The target was a PRC-barrel domain-containing protein from Bacillota.

Target sequence: MVKISELQQKDVVNVANGKRLGNIGDIDINLTTGQIEAIIIIGTGKVLGLFGRADEMIIPWRDIVKVGADVILVRLDSDE

Starting nanobody, numbered sequentially along the chain: QVQLVESGGGMVQPGGSLRLSCAASGFTISDAYMSWVRRAPGKGPEWVSTILEDGETLDYADSVKGRFTISRDNAKNTLYLQMNSLKPEDTALYYCAKLQISRGDSGYYWGQGTQVTVSS

Computed backbone of the complex, before any changes:
């Protein structure tokens, strides 16, 4: 069991290159299933939202590789 | 200084096997998040597998699940990738990578890579 506040303190990192993407600022929940559909990333002091909103990055839950003690490892499609 | 030295690459036929090794120095691999990442010709980096510091929490890219096994030997400070049922699309330069996290920033330390070529 993990609290959302604990998830928000972890750095989100792209496993392909090891680069930090930011921290979780928000989550999308499907109320019909009760499942998390995506995490929403807010970068450190800079805008990261090239593919979603102007200042957000949206990562589907299925693209999370692993949640570690200090990081959340994700697979990011950087070169579609 | 962190150093990662990969070895064990080579040429193999489709369906063959190879075991890659990554000798680590300058840190203890059981304290680190370690990954294998590969680069095929003309392509960007593709994550293959990660092992967390506990040695029991591991994951694989879908393209290699069931064929590749990540492991490590803490006494030798060495990371391994056992590759079975190799396919031509597994042809790539394979890198051992150590995740470094410092004050809200991160990056990989990389080895120089070991070439794996799968061709008939």
């Amino acid at each position: 069991m993990v609290k959302i506040s604990e998830l928000q303190q972890k750095d989100v990192v792209n496993v392909a290159n090891g680069k930090r993407l930011g921290n979780i600022g928000d989550i999308d929940i499907n109320l019909t299933t009760g499942q998390i559909e995506a995490i929403i990333i807010i970068g450190t002091g800079k805008v990261l939202g090239l593919f979603g909103r102007a200042d957000e990055m949206i990562i589907p839950w299925r693209d999370i590789v692993k949640v570690g003690a200090d990081v959340i490892l994700v697979r990011l499609d950087s070169d579609e | 200084q962190v150093q990662l030295v990969e070895s064990g690459g080579g040429m193999v036929q489709p369906g063959g096997s190879l075991r890659l090794s990554c000798a680590a120095s300058g840190f203890t691999i059981s304290d680190a998040y370690m990954s294998w990442v590969r680069r095929a010709p003309g392509k960007g980096p593709e994550w293959v597998s990660t092992i967390l510091e506990d040695g029991e929490t591991l994951d694989y890219a879908d393209s290699v699940k069931g064929r590749f096994t990540i492991s490590r030997d803490n006494a030798k400070n060495t990371l391994y990738l056992q590759m079975n049922s190799l396919k031509p699309e597994d042809t790539a330069l394979y890198y051992c990578a150590k995740l470094q996290i410092s004050r809200g920033d991160s990056g990989y330390y990389w080895g120089q890579g070991t070439q794996v070529t799968v061709s008939s």

All structures and binding outcomes described here were predicted by computation, and none was measured in an assay.

## Step 1: positions 50 and 107

Here T50D+G107N lowered predicted binding. In the starting binder, T50 in CDR2 only grazed target L73, while G107 in CDR3 formed a backbone-to-backbone hydrogen bond with target G18. The variant could not be placed reliably on the target. A side chain at 107 may have disturbed that close approach, though the new charge at 50 could also have been responsible.

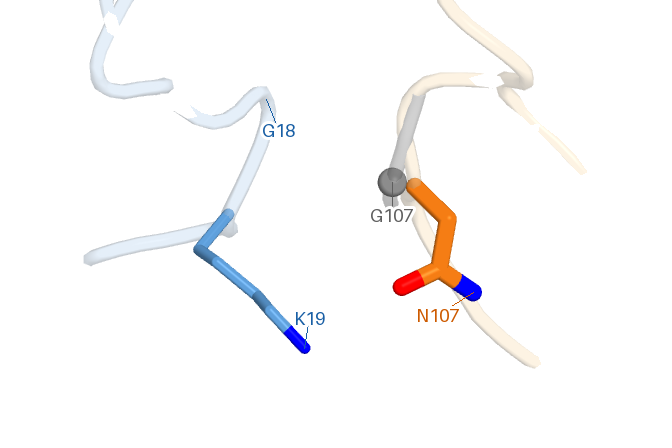
G107N overlaid on the earlier pose near target G18 and K19, with the old residue in gray, the new one in orange and target residues in blue. In every panel, a dashed line is a polar contact in that particular model; the text goes by what most predictions agree on, which may be fewer bonds.

## Step 2: positions 59 and 106

With the starting design still the baseline, D59L+S106N lowered predicted affinity. D59 in CDR2 had rested against target V65, and S106 in CDR3 had hydrogen-bonded to the backbone of target G18 and R20. No dependable pose emerged. Asparagine is polar too, but its longer side chain may not have suited a site occupied by serine's compact hydroxyl.

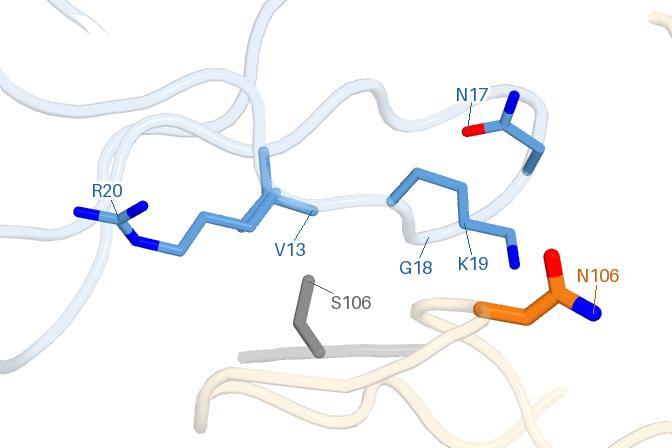
S106N overlaid on the earlier pose, with target V13 and N17 through R20.

## Step 3: positions 106 and 108

As I read the prediction, S106A+Y108L was a loss for binding. Y108 in CDR3 had lain against target V15, N17 and G18 and hydrogen-bonded to the V15 backbone. The variant's pose was uncertain, but each substitution removed a hydroxyl that had engaged the backbone of this target loop, a plausible cause of the decline.

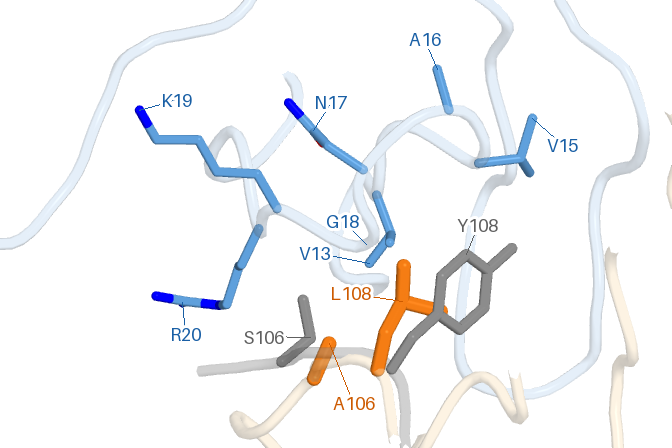
Y108L and S106A beside target V13 and the loop from V15 to R20.

## Step 4: positions 52 and 104

The computed binding call for L52I+G104I was essentially no change. In CDR2, isoleucine at 52 leaned on target K66 as leucine had. In CDR3, G104 had brushed target D11 and R20, and I104 brushed only R20. Neither substitution added a substantial contact, and the starting design was kept.

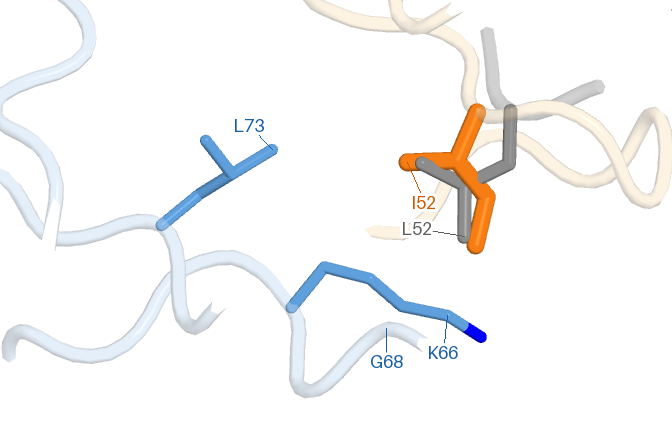
L52I with target K66, G68 and L73.

## Step 5: positions 99 and 107

With L99V+G107Q, predicted binding weakened sharply. L99 in CDR3 had packed against target V13 and G18, and G107 had bonded to the backbone of that same glycine. Valine has less reach than leucine, while glutamine adds bulk where there had been none. Either could have spoiled the fit, but there was no trustworthy pose to show how.

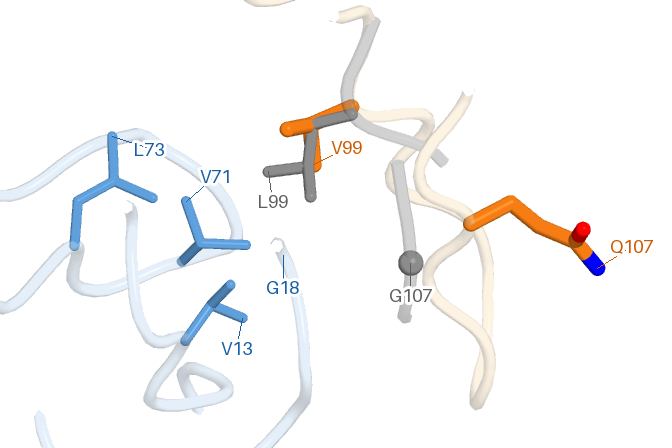
L99V and G107Q overlaid on the earlier pose, with target V13, G18, V71 and L73.

## Step 6: positions 101 and 108

The pair I101Y+Y108Q was predicted to underperform the best design so far. I101 in CDR3 had made a hydrophobic contact with target V71, and tyrosine put a larger, more polar group there. Glutamine at 108 could still form hydrogen bonds but lacked the flat ring that had covered the target loop. With no reliable pose, both remained only possible explanations.

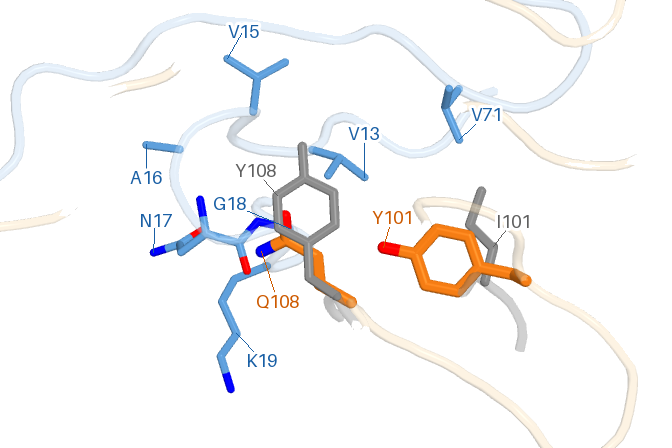
Y108Q and I101Y overlaid on the earlier pose, with target V13, V15 through K19, and V71.

## Step 7: positions 105 and 106

Here D105G+S106M lowered predicted binding and left the pose unresolved. D105 in CDR3 had held no steady contact with the target, whereas S106 had made side-chain hydrogen bonds that methionine could not reproduce. That loss may have mattered, as may the extra flexibility glycine gives a loop. The starting design remained the best so far.

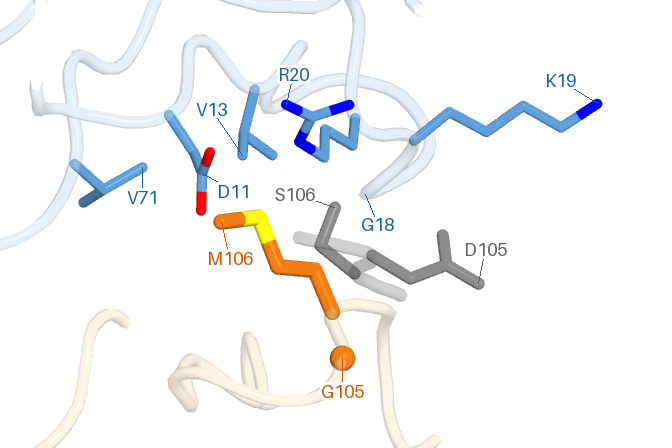
S106M and D105G with target D11, V13, G18 through R20, and V71.

## Step 8: positions 52 and 103

Against the best design so far, L52W+R103P raised predicted affinity. L52 had contacted only target K66, but tryptophan's broad ring also reached target G68 and L73. In CDR3, R103 had lacked a steady partner, and P103 lightly touched target D11.

Other contacts shifted as well. Binder framework residue P45 met target A16, and L99 traded target G18 for V71. The G104 backbone gained a hydrogen bond to target D11, while S106 lost its bonds to target G18 and R20. Wider packing by tryptophan or a loop reshaped by proline could each have helped. Both substitutions were carried forward.

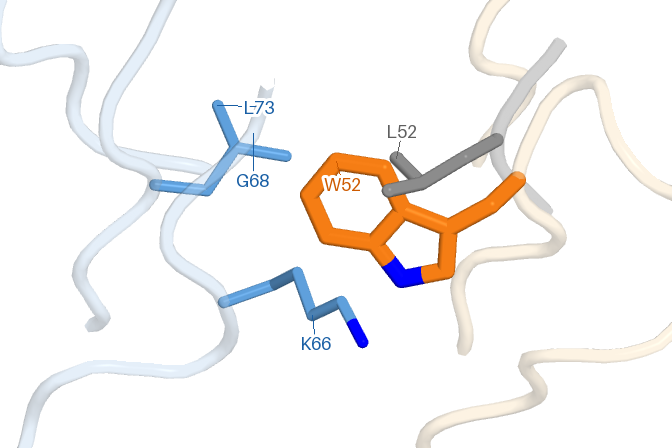
L52W with target K66, G68 and L73.

## Step 9: positions 29 and 57

The way I read the prediction, I29V+T57I was a large gain for binding. Position 29 in CDR1 had no steady target contact before or after. In CDR2, T57 had packed against target K66, yet I57 made no lasting contact, so the new side chains' own contacts did not explain the gain.

Instead, neighbouring L58 settled onto target V65 and K66, and Y33 in CDR1 reached target L73. Meanwhile W52 left target L73 and D59 left target V65. The benefit may therefore have been indirect, through a repositioned CDR2. Both substitutions joined the best design so far.

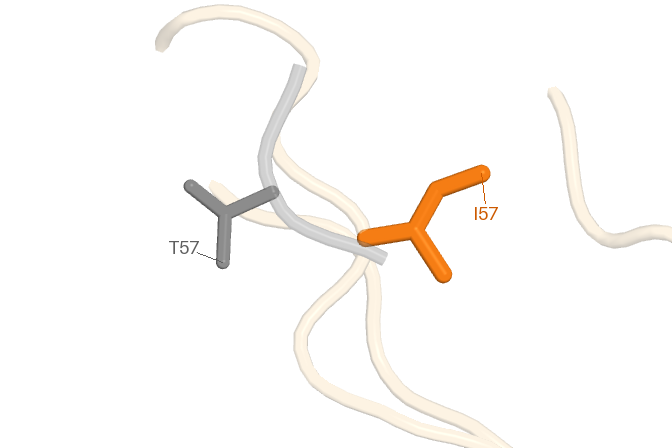
T57I with the old binder overlaid on the new pose and no target residue near enough to draw.

## Step 10: positions 56 and 58

The computed binding call for E56M+L58T was a large loss. In CDR2, E56 had formed a salt bridge with target K66, and L58 had covered target V65 and K66. Neither replacement kept a steady contact. Binder W52 and D59 picked up target V65, but D59 lost its salt bridge to target R75. This patch seemed to favor both charge pairing and hydrophobic reach, which neutral methionine and short threonine did not supply.

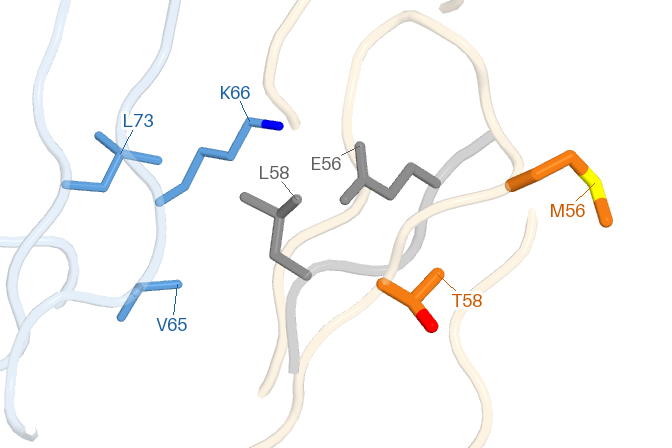
L58T and E56M with target V65, K66 and L73.

## Step 11: positions 52 and 106

With W52L+S106A, modelled binding weakened greatly. The restored leucine only skimmed target K66, where tryptophan had packed. S106 had by now been hydrogen-bonding to target D11 through both backbone and side chain, and alanine kept the packing there without the bonds. A new contact between binder P45 and target N17 evidently did not make up for these losses.

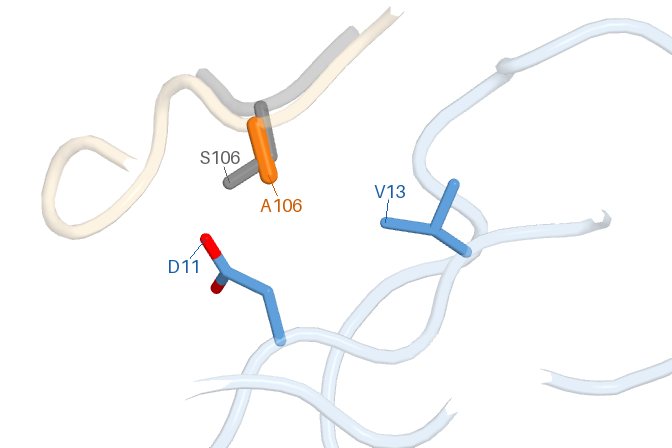
S106A with target D11 and V13.

## Step 12: positions 58 and 108

The pair L58I+Y108F fell far short of the best design so far in predicted binding, and it gave no credible pose. Phenylalanine lacks the hydroxyl through which Y108 had bonded to the target V15 backbone. Isoleucine branches closer to the backbone than leucine, which may have hindered packing against target V65 and K66. Even conservative substitutions could thus be costly.

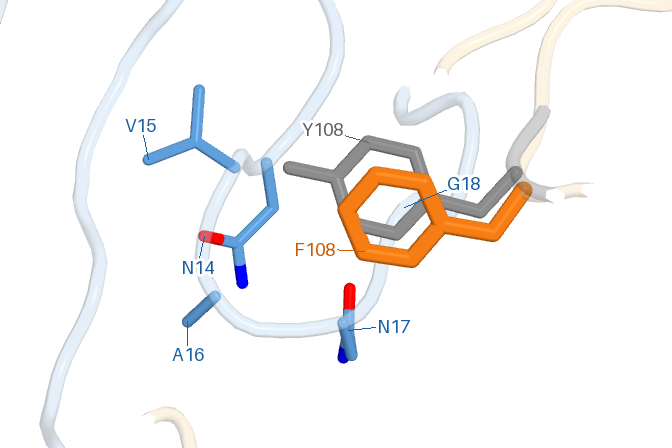
Y108F beside target N14 through G18.

## Step 13: positions 101 and 107

Here I101F+G107S lowered predicted binding steeply. F101 kept isoleucine's contacts with target D70 and V71 and added target D11, while S107 grazed target G18 as glycine had. However, binder S106 lost its packing and its backbone hydrogen bond with target D11. The added contact may have come at the expense of a better arrangement of CDR3.

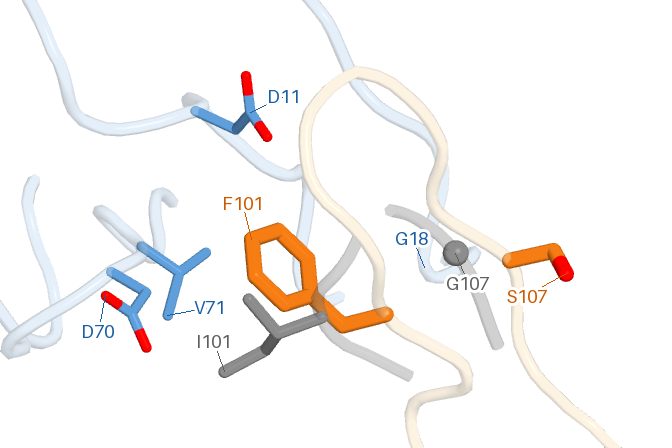
I101F and G107S with target D11, G18, D70 and V71.

## Step 14: positions 102 and 104

With the best design so far as the baseline, S102N+G104Y greatly lowered expected affinity. S102 in CDR3 had only brushed target D11, whereas the G104 backbone had hydrogen-bonded to it. The variant had no reliable placement. Isoleucine had been tolerated at 104 in step 4, before that bond appeared, so the rearranged loop may have become more dependent on glycine.

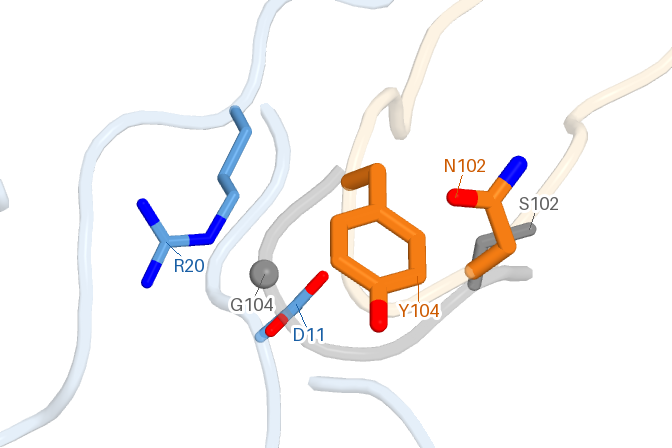
G104Y and S102N overlaid on the earlier pose, with target D11 and R20.

## Step 15: positions 58 and 107

As I read the model, L58I+G107S was a major loss for binding. S107 formed a backbone-to-backbone hydrogen bond with target G18, which G107 had only lightly touched. But I58 lost leucine's hold on target V65 and K66, D59 lost its salt bridge to target R75, and P45 parted from target E80. Those losses apparently outweighed the new bond.

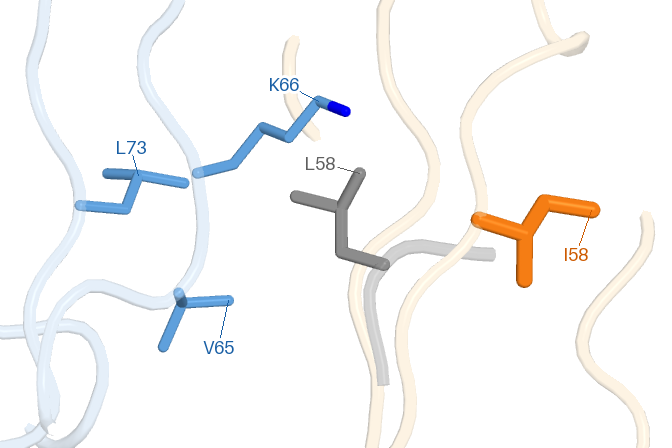
L58I with target V65, K66 and L73.

## Step 16: positions 58 and 101

The predicted binding call for L58I+I101F was a large loss. I58 again made no steady contact, and F101 met only target D70 and V71, as isoleucine had. Binder P45 gained target N17 and the G104 backbone bonded to target R20, without rescuing the result. Lost packing at 58 was the likeliest cause, although L58I was never tested alone.

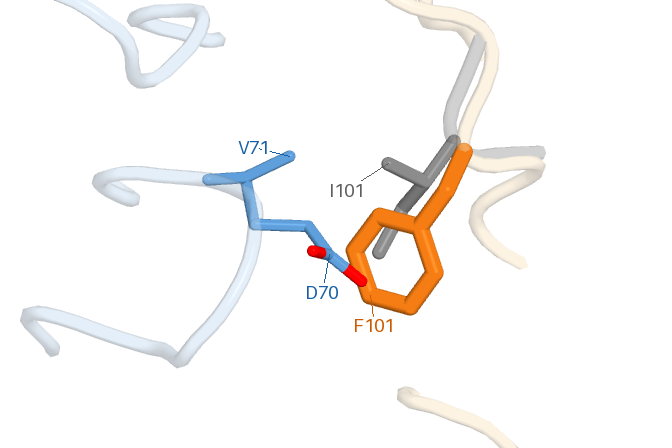
I101F with target D70 and V71.

## Step 17: positions 105 and 107

With D105L+G107L, computed binding weakened severely, and no convincing pose was found. The D105 backbone had hydrogen-bonded to target D11, and G107 had sat just within reach of target G18. Leucine has the same backbone groups, so the trouble may have been that bulky, nonpolar side chains changed the loop's shape.

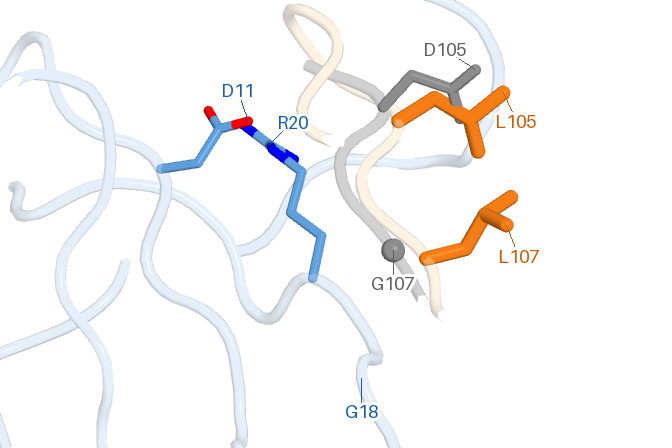
D105L and G107L with target D11, G18 and R20.

## What the predictions favored

The best design overall came from step 9 and carried I29V+L52W+T57I+R103P. It was predicted to bind far better than the start, with a confidently modelled interface.

Final sequence: QVQLVESGGGMVQPGGSLRLSCAASGFTVSDAYMSWVRRAPGKGPEWVSTIWEDGEILDYADSVKGRFTISRDNAKNTLYLQMNSLKPEDTALYYCAKLQISPGDSGYYWGQGTQVTVSS

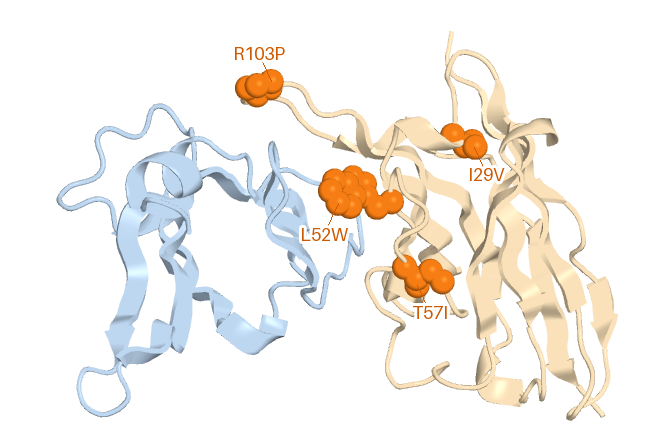
The final complex, with the target in pale blue, the binder in pale orange and side chains that differ from the start as orange spheres.

Because substitutions came in pairs, preferences at single positions remained inferences. Around target V65 and K66, the predictions favored a broad aromatic at binder position 52 and leucine at 58, with acidic residues at 56 and 59 to pair with target K66 and R75. Binder Y33, L99 and I101 supplied hydrophobic cover for target V71. At the target loop from V15 to G18, the preferred residue was tyrosine at 108, with both ring and hydroxyl, supported by framework P45, W47 and W110. Target D11 was best served by the backbone of binder residues 104 to 106 and the small hydroxyl of S106. Binder V29, I57 and P103 accompanied the gains despite little or no direct contact.

The predictions argued against beta-branched residues at 58, aromatics at 101, replacing S106 or Y108, and removing the acidic groups of CDR2. They also favored keeping glycine at 107 and, once its backbone engaged target D11, at 104.